Engineer: The binder covers a surface of helix, strand and loop on an SMI1/KNR4 family protein from Streptomyces.

The target sequence is MADPTRSAWFNRMTATGLTVSGDPAPVGVPSVIEAMQSVANWEVQPVAEVPLSHPEALQEVDRQWYTQATHNGLFGEGNSFLLSISGSGSSAFGWVVVKWVPGAELAPRLARAEEGLDFVAMSMDGRVVCAVTEEEYEYWIVVQHLR

The starting 66-residue minibinder is KRSTHRPRLLYKLLDALMAELDRLLEEEDEDDDDDSEEREEEIEELMEAIIEALISMIVAMIRRAQ

The predicted pose of the binder on its target:
Amino acid sequence: MADPTRSAWFNRMTATGLTVSGDPAPVGVPSVIEAMQSVANWEVQPVAEVPLSHPEALQEVDRQWYTQATHNGLFGEGNSFLLSISGSGSSAFGWVVVKWVPGAELAPRLARAEEGLDFVAMSMDGRVVCAVTEEEYEYWIVVQHLR
Amino acid sequence: KRSTHRPRLLYKLLDALMAELDRLLEEEDEDDDDDSEEREEEIEELMEAIIEALISMIVAMIRRAQ
């Protein structure tokens, strides 16, 4: 049974270029709200910044985010992770299980959408949160270790 | 240089927290003994999280003025 709002949400997810798993999100991991709290507060410092004026800013955001995600252990078996993107229904649908694939253009594809490129990702075991946000003069890549 | 935490995710967090609080406040409870204490604690935790988000917004605004 396809809810139009749910269908639009999943269409946005598949437009990221990631493989969207039909698997349910793991039980017992931090919620999307809890993950956002860890990366969206005044004490947070970015692990990488990409100026908005950078000639290929969005591609550089993807490169930096992927590097930080890999280094910090975001990706699980089969390059799987949990993703929450901006837009209608993000709180209602929670985490979506996705897999990173070669050639994915996450930040550029999200930036084309009216909802914007901001996203939060979490490892399947709930230990690592990686996020991208657009700030006034630069994009920030943020990493937090929860447990 | 502005190393301010710009609030796009912070605004989204605040919106999500406010929506959750509204949901909890709008729930009718025919039996006030059922989950009432847990709901009060959840509401208090949400209020604290909202206050912290607002403080973060204020700090970001102050840093931008510098």

Analyst: Every structure and outcome here is predicted, with nothing measured. Each round's swaps are made in the best binder so far, the reference, and compared with it.

Engineer: K1H/R6P changes the binder's opening loop, where K1 has no stable contact and R6 grazes target E135. What is the expected affinity change?

Analyst: A predicted increase, so this becomes the reference. Neither new residue holds a contact, but binder R8 gains backbone hydrogen bonds to target T133 and E134. Proline may stiffen the loop, though the swaps aren't separated.

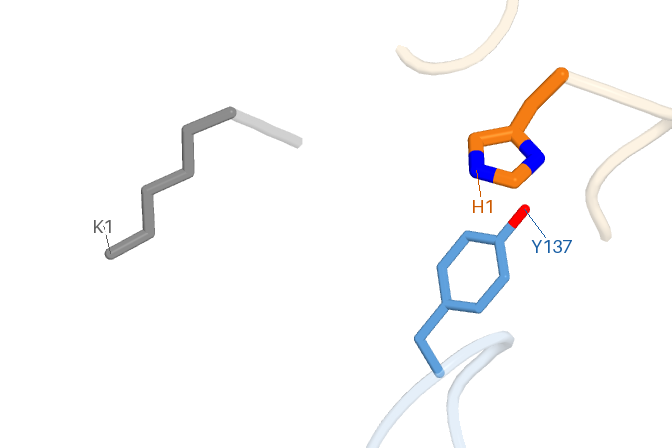
K1H near target Y137, with the old binder overlaid on the new pose, the old side chain gray, the new orange and the target blue. In every panel, a dashed line is a polar contact in that particular model; only those that persist from model to model count as bonds in the text.

Engineer: In the binder's second helix, S56 lies against target N41 and W42. Does S56N compromise recognition?

Analyst: No, predicted recognition is about the same, and the reference stays. Asparagine hydrogen-bonds to the target's W42 backbone, but binder R8 loses its new backbone bonds, perhaps cancelling the gain.

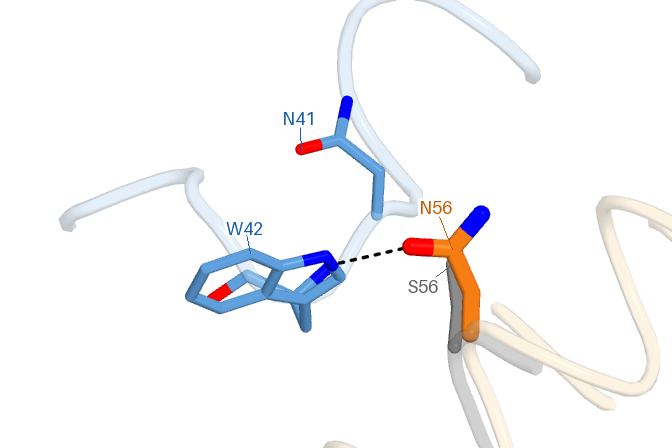
S56N beside target N41 and W42.

Engineer: Next is S3K/L9T. Binder S3 brushes target E136, while L9, in the first helix, nestles against target M36, A40, V120 and T133. Does this variant hold on more tightly?

Analyst: Seemingly not; its modelled grip loosens. K3 finds no partner, and in a shifted pose T9 keeps only A40 and T133 from that packing. Threonine may cover the greasy patch poorly, though S3K could contribute.

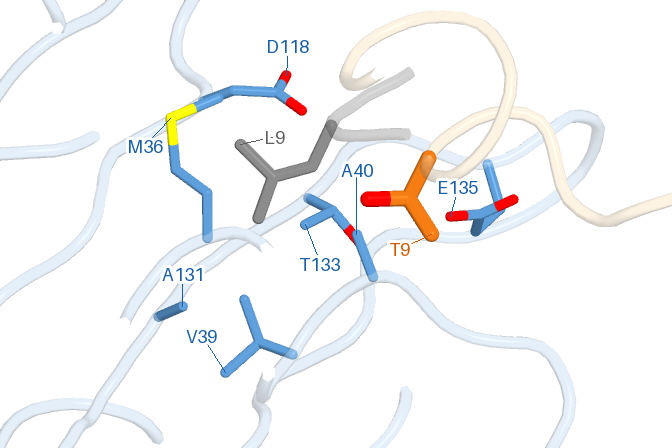
L9T among target M36, A40, T133 and E135.

Engineer: Binder loop residue R2 skims target E136, and first-helix L13 rests on target M36 and Q37. Is R2H/L13D likely to hurt the interaction?

Analyst: Yes, it is predicted to hurt badly. No reliable pose emerges, so I can only infer that burying a charge in place of leucine is costly.

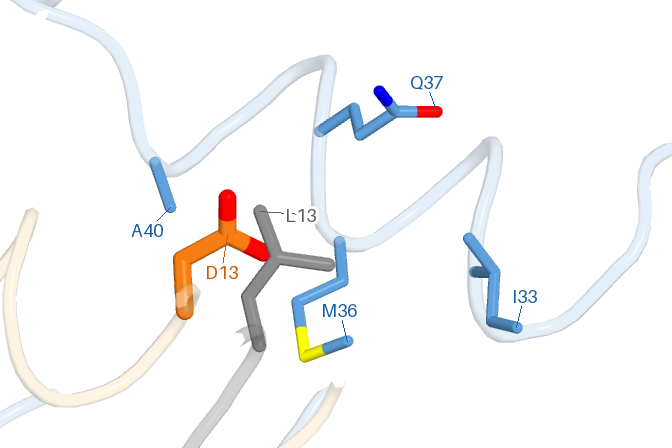
L13D with target I33, M36, Q37 and A40.

Engineer: L9H/R64L replaces the leucine on that greasy patch and a second-helix arginine salt-bridged to target E135. Should I prioritize it?

Analyst: No particular reason; computed binding is about level, so the reference stands. The pose shifts and the bridge goes, while H9 meets target A40, T133 and W140 and hydrogen-bonds to E135 and the N41 backbone. Gains may offset losses.

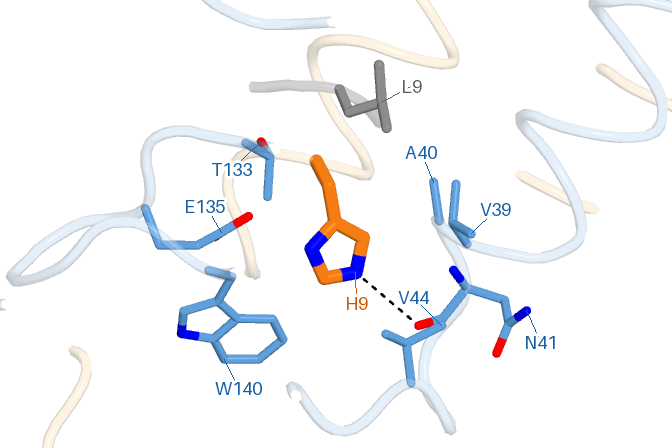
L9H among target A40, N41, T133, E135 and W140.

Engineer: E45, in the binder's second helix, has no lasting target contact. Does E45W weaken binding?

Analyst: No, it strengthens predicted binding and joins the reference. Tryptophan settles on target I33 and Q37, where its broad ring probably buries additional helix surface.

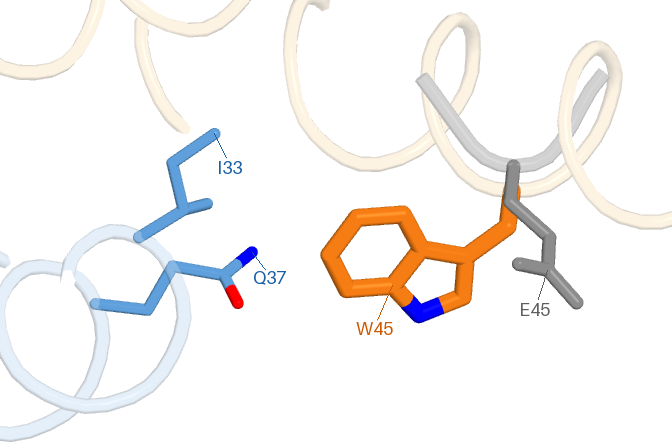
E45W beside target I33 and Q37.

Engineer: Binder R8, in the first helix, forms salt bridges with target D118 and E134, while second-helix I55 has no steady partner. What affinity change is expected for R8K/I55E?

Analyst: A computed increase, and both carry forward. E55 makes no stable contact, but the pose shifts: the K8 and L9 backbones bond to target E135, L9 reaches target V39, and binder P7 meets target W140. This seating may outweigh the lost bridges.

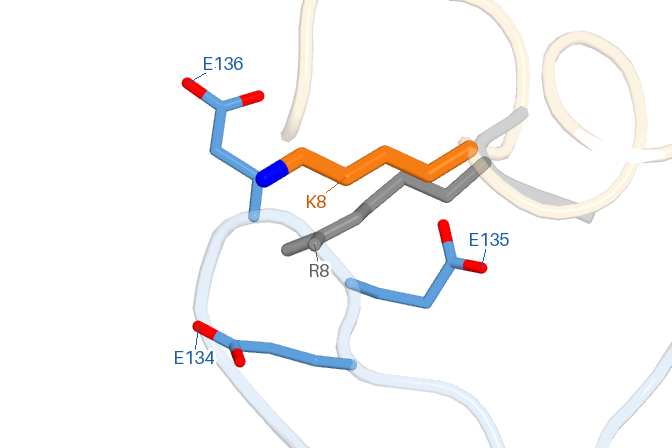
R8K near target E134, E135 and E136, with the old binder overlaid on the new pose.

Engineer: Binder A16, in the first helix, touches target M36, and R63, in the second, lies on target W42. Does A16G/R63E compromise recognition?

Analyst: Yes, predicted recognition suffers. G16 only grazes target I33, while E63 still meets W42. Glycine may cost packing and helix stability, or glutamate may suit the aromatic ring less well.

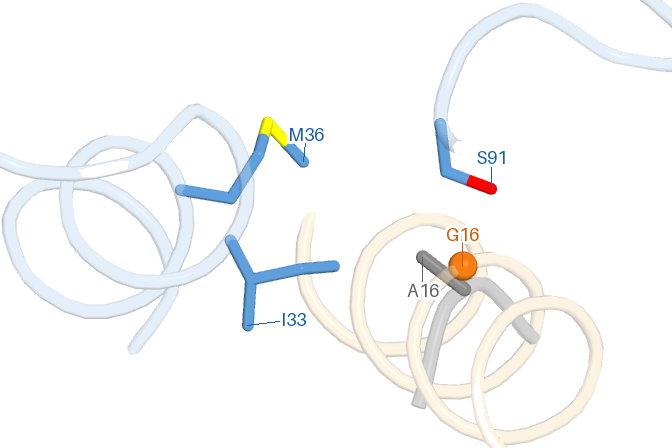
A16G near target I33, M36 and S91.

Engineer: Binder L9 now sits against target V39, A40 and T133. Does L9F hold on more tightly?

Analyst: Seemingly not; the modelled hold weakens. Phenylalanine adds target A131, but binder K12 loses its hydrogen bond to the target's E134 backbone. The larger ring may disturb its neighbours.

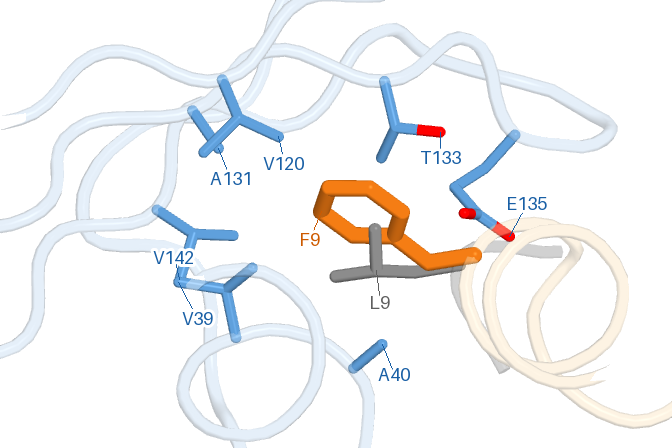
L9F among target V39, A40, A131 and T133.

Engineer: Binder S56 and R63 both lean on target W42. Is S56T/R63L likely to hurt?

Analyst: Yes, the predicted interaction weakens. Both replacements still touch W42, and T56 adds target N41, so the contacts don't explain the loss.

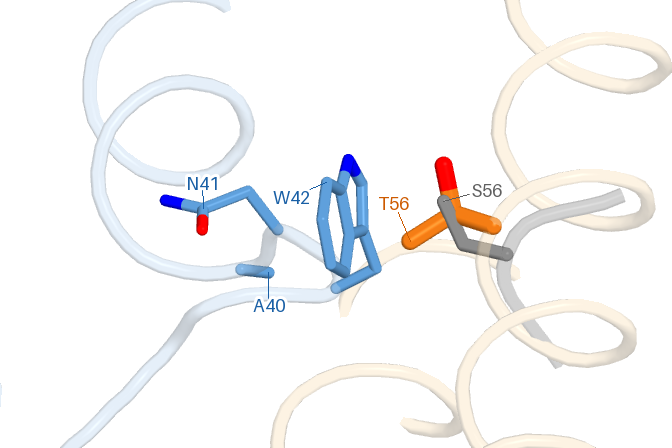
S56T beside target A40, N41 and W42.

Engineer: A19E/S56N changes a first-helix alanine with no stable contact, plus that serine on target W42. Should I prioritize it?

Analyst: Yes, predicted binding rises, making this the reference. E19 hydrogen-bonds to target S88 and the G89 backbone, and N56 to the W42 backbone. Since S56N alone is neutral on an earlier reference, E19 is the likelier contributor.

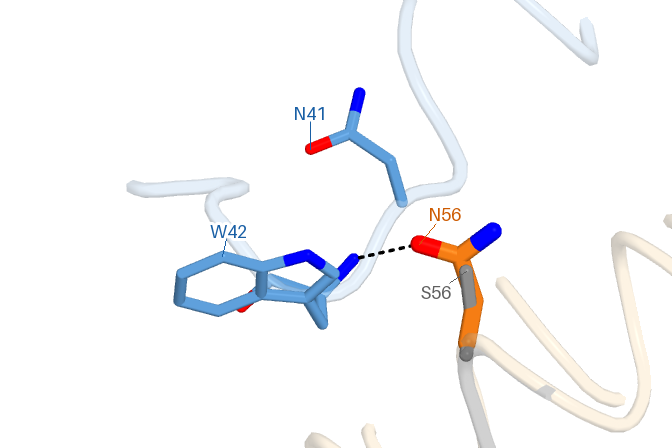
S56N with target N41 and W42.

Engineer: Binder L10, in the first helix, contacts target A40 and N41. Does L10M weaken binding?

Analyst: No, computed binding looks unaffected, and the reference keeps leucine. Methionine covers the same residues, plausibly because it is similarly sized and greasy.

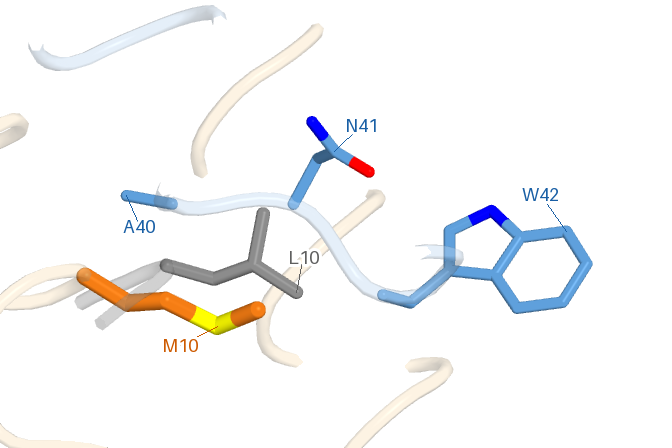
L10M beside target A40, N41 and W42.

Engineer: L9H/A60I alters the leucine on target V39, A40 and T133, and a second-helix alanine against target W42. What is the expected affinity change?

Analyst: A large predicted decrease. Both keep those partners, but position 9 loses its backbone bond to target E135, and binder K12 its salt bridge to target D118. Histidine is tolerated in the earlier pairing, so crowding by isoleucine or the changed reference may be responsible.

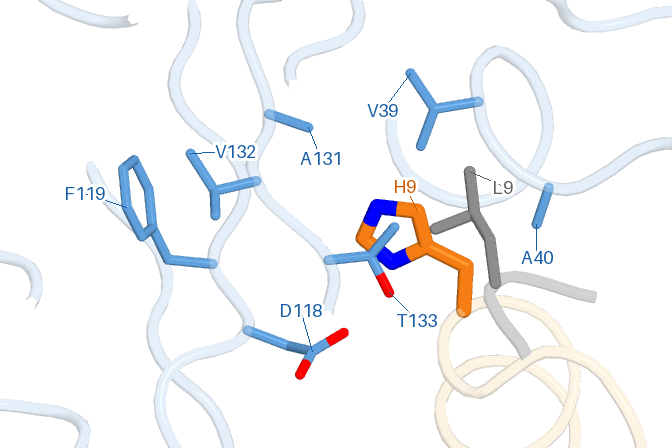
L9H among target V39, A40, D118 and T133.

Engineer: Binder W45 spans target I33, E34 and Q37. Does W45L compromise recognition?

Analyst: Yes, severely, in the prediction. Leucine holds none of those contacts, suggesting that this position needs the ring's reach as well as its greasiness.

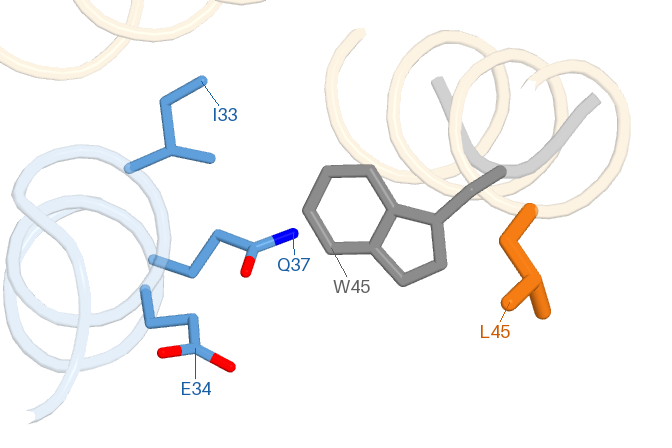
W45L near target I33, E34 and Q37.

Engineer: Binder N56 touches target N41 and W42 and bonds to the latter's backbone. Does N56V grip more tightly?

Analyst: Seemingly not; its modelled grip is far looser. Valine touches both but cannot make that hydrogen bond, and the pose shifts. Given that serine also serves, the site may prefer a small polar residue without the branching near the backbone that valine and threonine share.

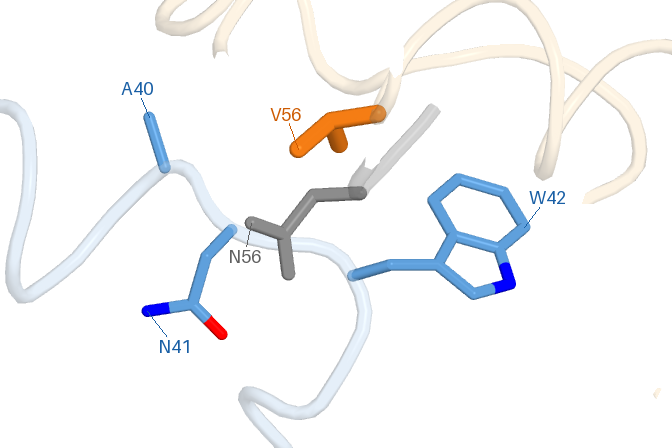
N56V beside target A40, N41 and W42.

Engineer: Binder K8 lies on target E135, and L10 on target A40 and N41. Is K8F/L10R likely to hurt?

Analyst: Yes, the predicted damage is large. F8 meets target E134 and E135, and R10 forms a salt bridge with E135, but the pose moves and the binder's loop loses contacts with target E136 and W140. Either swap could be unseating it.

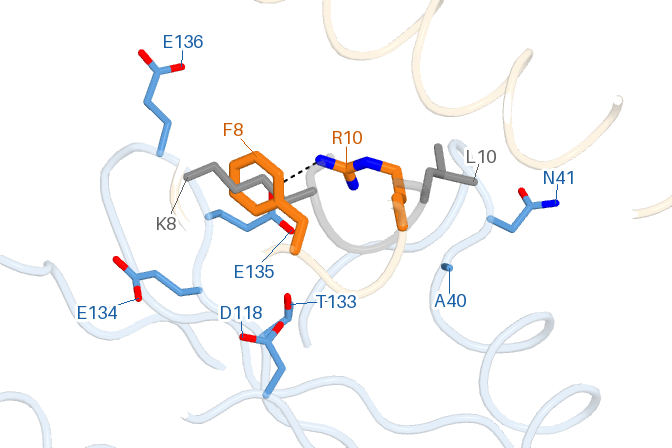
K8F/L10R near target A40, N41, E134 and E135.

Engineer: H5, in the binder's opening loop, only brushes target E136. Should I prioritize H5Y?

Analyst: Yes, expected binding rises, and it enters the reference. Tyrosine has no steady partner, so the contacts leave this gain unexplained.

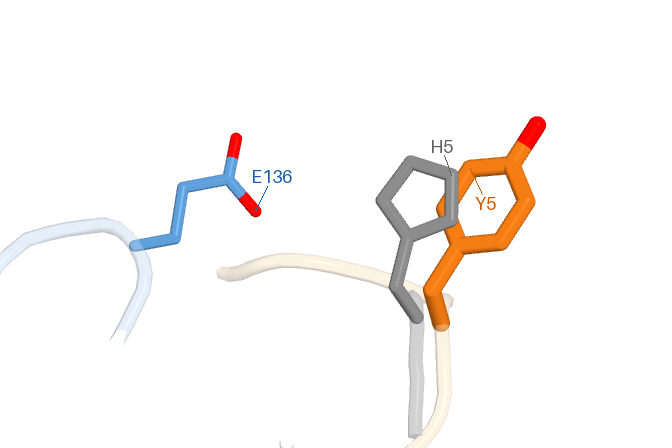
H5Y near target E136.

Engineer: Its binder neighbour T4 makes no lasting contact. Does T4K weaken binding?

Analyst: No, predicted binding hardly moves, so the reference stays. Lysine also finds no partner, which probably explains the indifference.

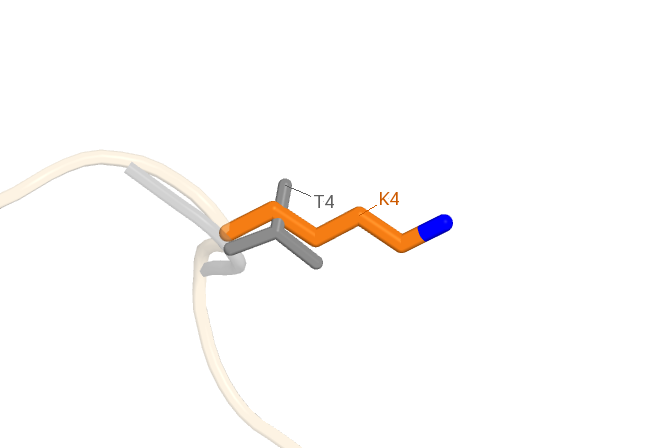
T4K, with no target residue close enough to draw.

Engineer: K8R/L9F changes the lysine on target E135 and the leucine on target V39, A40 and T133. What affinity change is expected?

Analyst: A large computed decrease. R8 forms a salt bridge with target E134, and F9 reaches further, to target residues including F119 and V132, but binder K12 loses its bridge to target D118. As with L9F alone, the ring may gain contacts at its neighbours' expense.

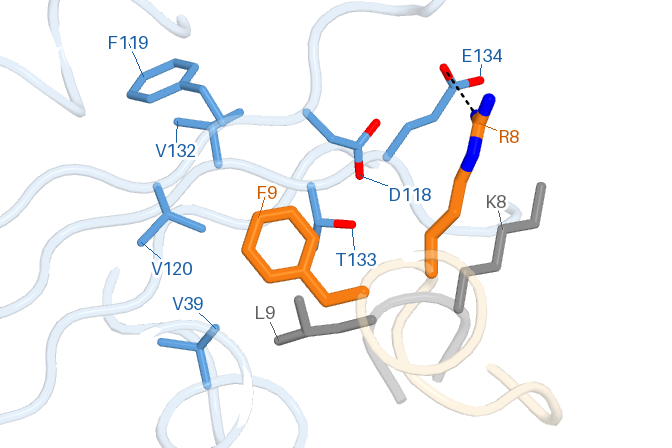
K8R/L9F among target V39, D118, F119, V132 and E134.

Engineer: Which design comes out best overall?

Analyst: The reference carrying K1H/H5Y/R6P/R8K/A19E/E45W/I55E/S56N. It is predicted to bind far better than the start, with a confidently modelled interface.

Its sequence is HRSTYPPKLLYKLLDALMEELDRLLEEEDEDDDDDSEEREEEIEWLMEAIIEALENMIVAMIRRAQ

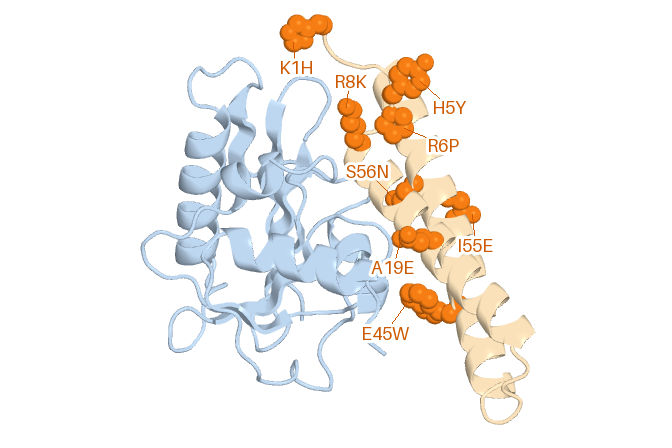
The final complex, with the target pale blue, the binder pale orange and side chains that differ from the start as orange spheres.

Engineer: What does this target want from a binder?

Analyst: The predictions favor a greasy first-helix face, with binder L9, L10, L13, A16 and L17 covering the target from I33 to N41. Leucine is the safest choice at 9, and methionine also serves at 10. Polar contacts border this face: the binder's backbone at 8 and 9 bonds to target E135, K12 pairs with target D118, and E19 reaches target S88 and G89.

On the second helix, they favor a large aromatic at 45, tryptophan here, against target I33, E34 and Q37, and asparagine or serine at 56. Binder V59, A60 and R63 gather around target W42.

They disfavor phenylalanine at 9, leucine at 45 and valine at 56. From paired swaps, where blame is less certain, they also caution against phenylalanine at 8, threonine at 9, arginine at 10, aspartate at 13, glycine at 16, extra bulk at 60 and replacing R63.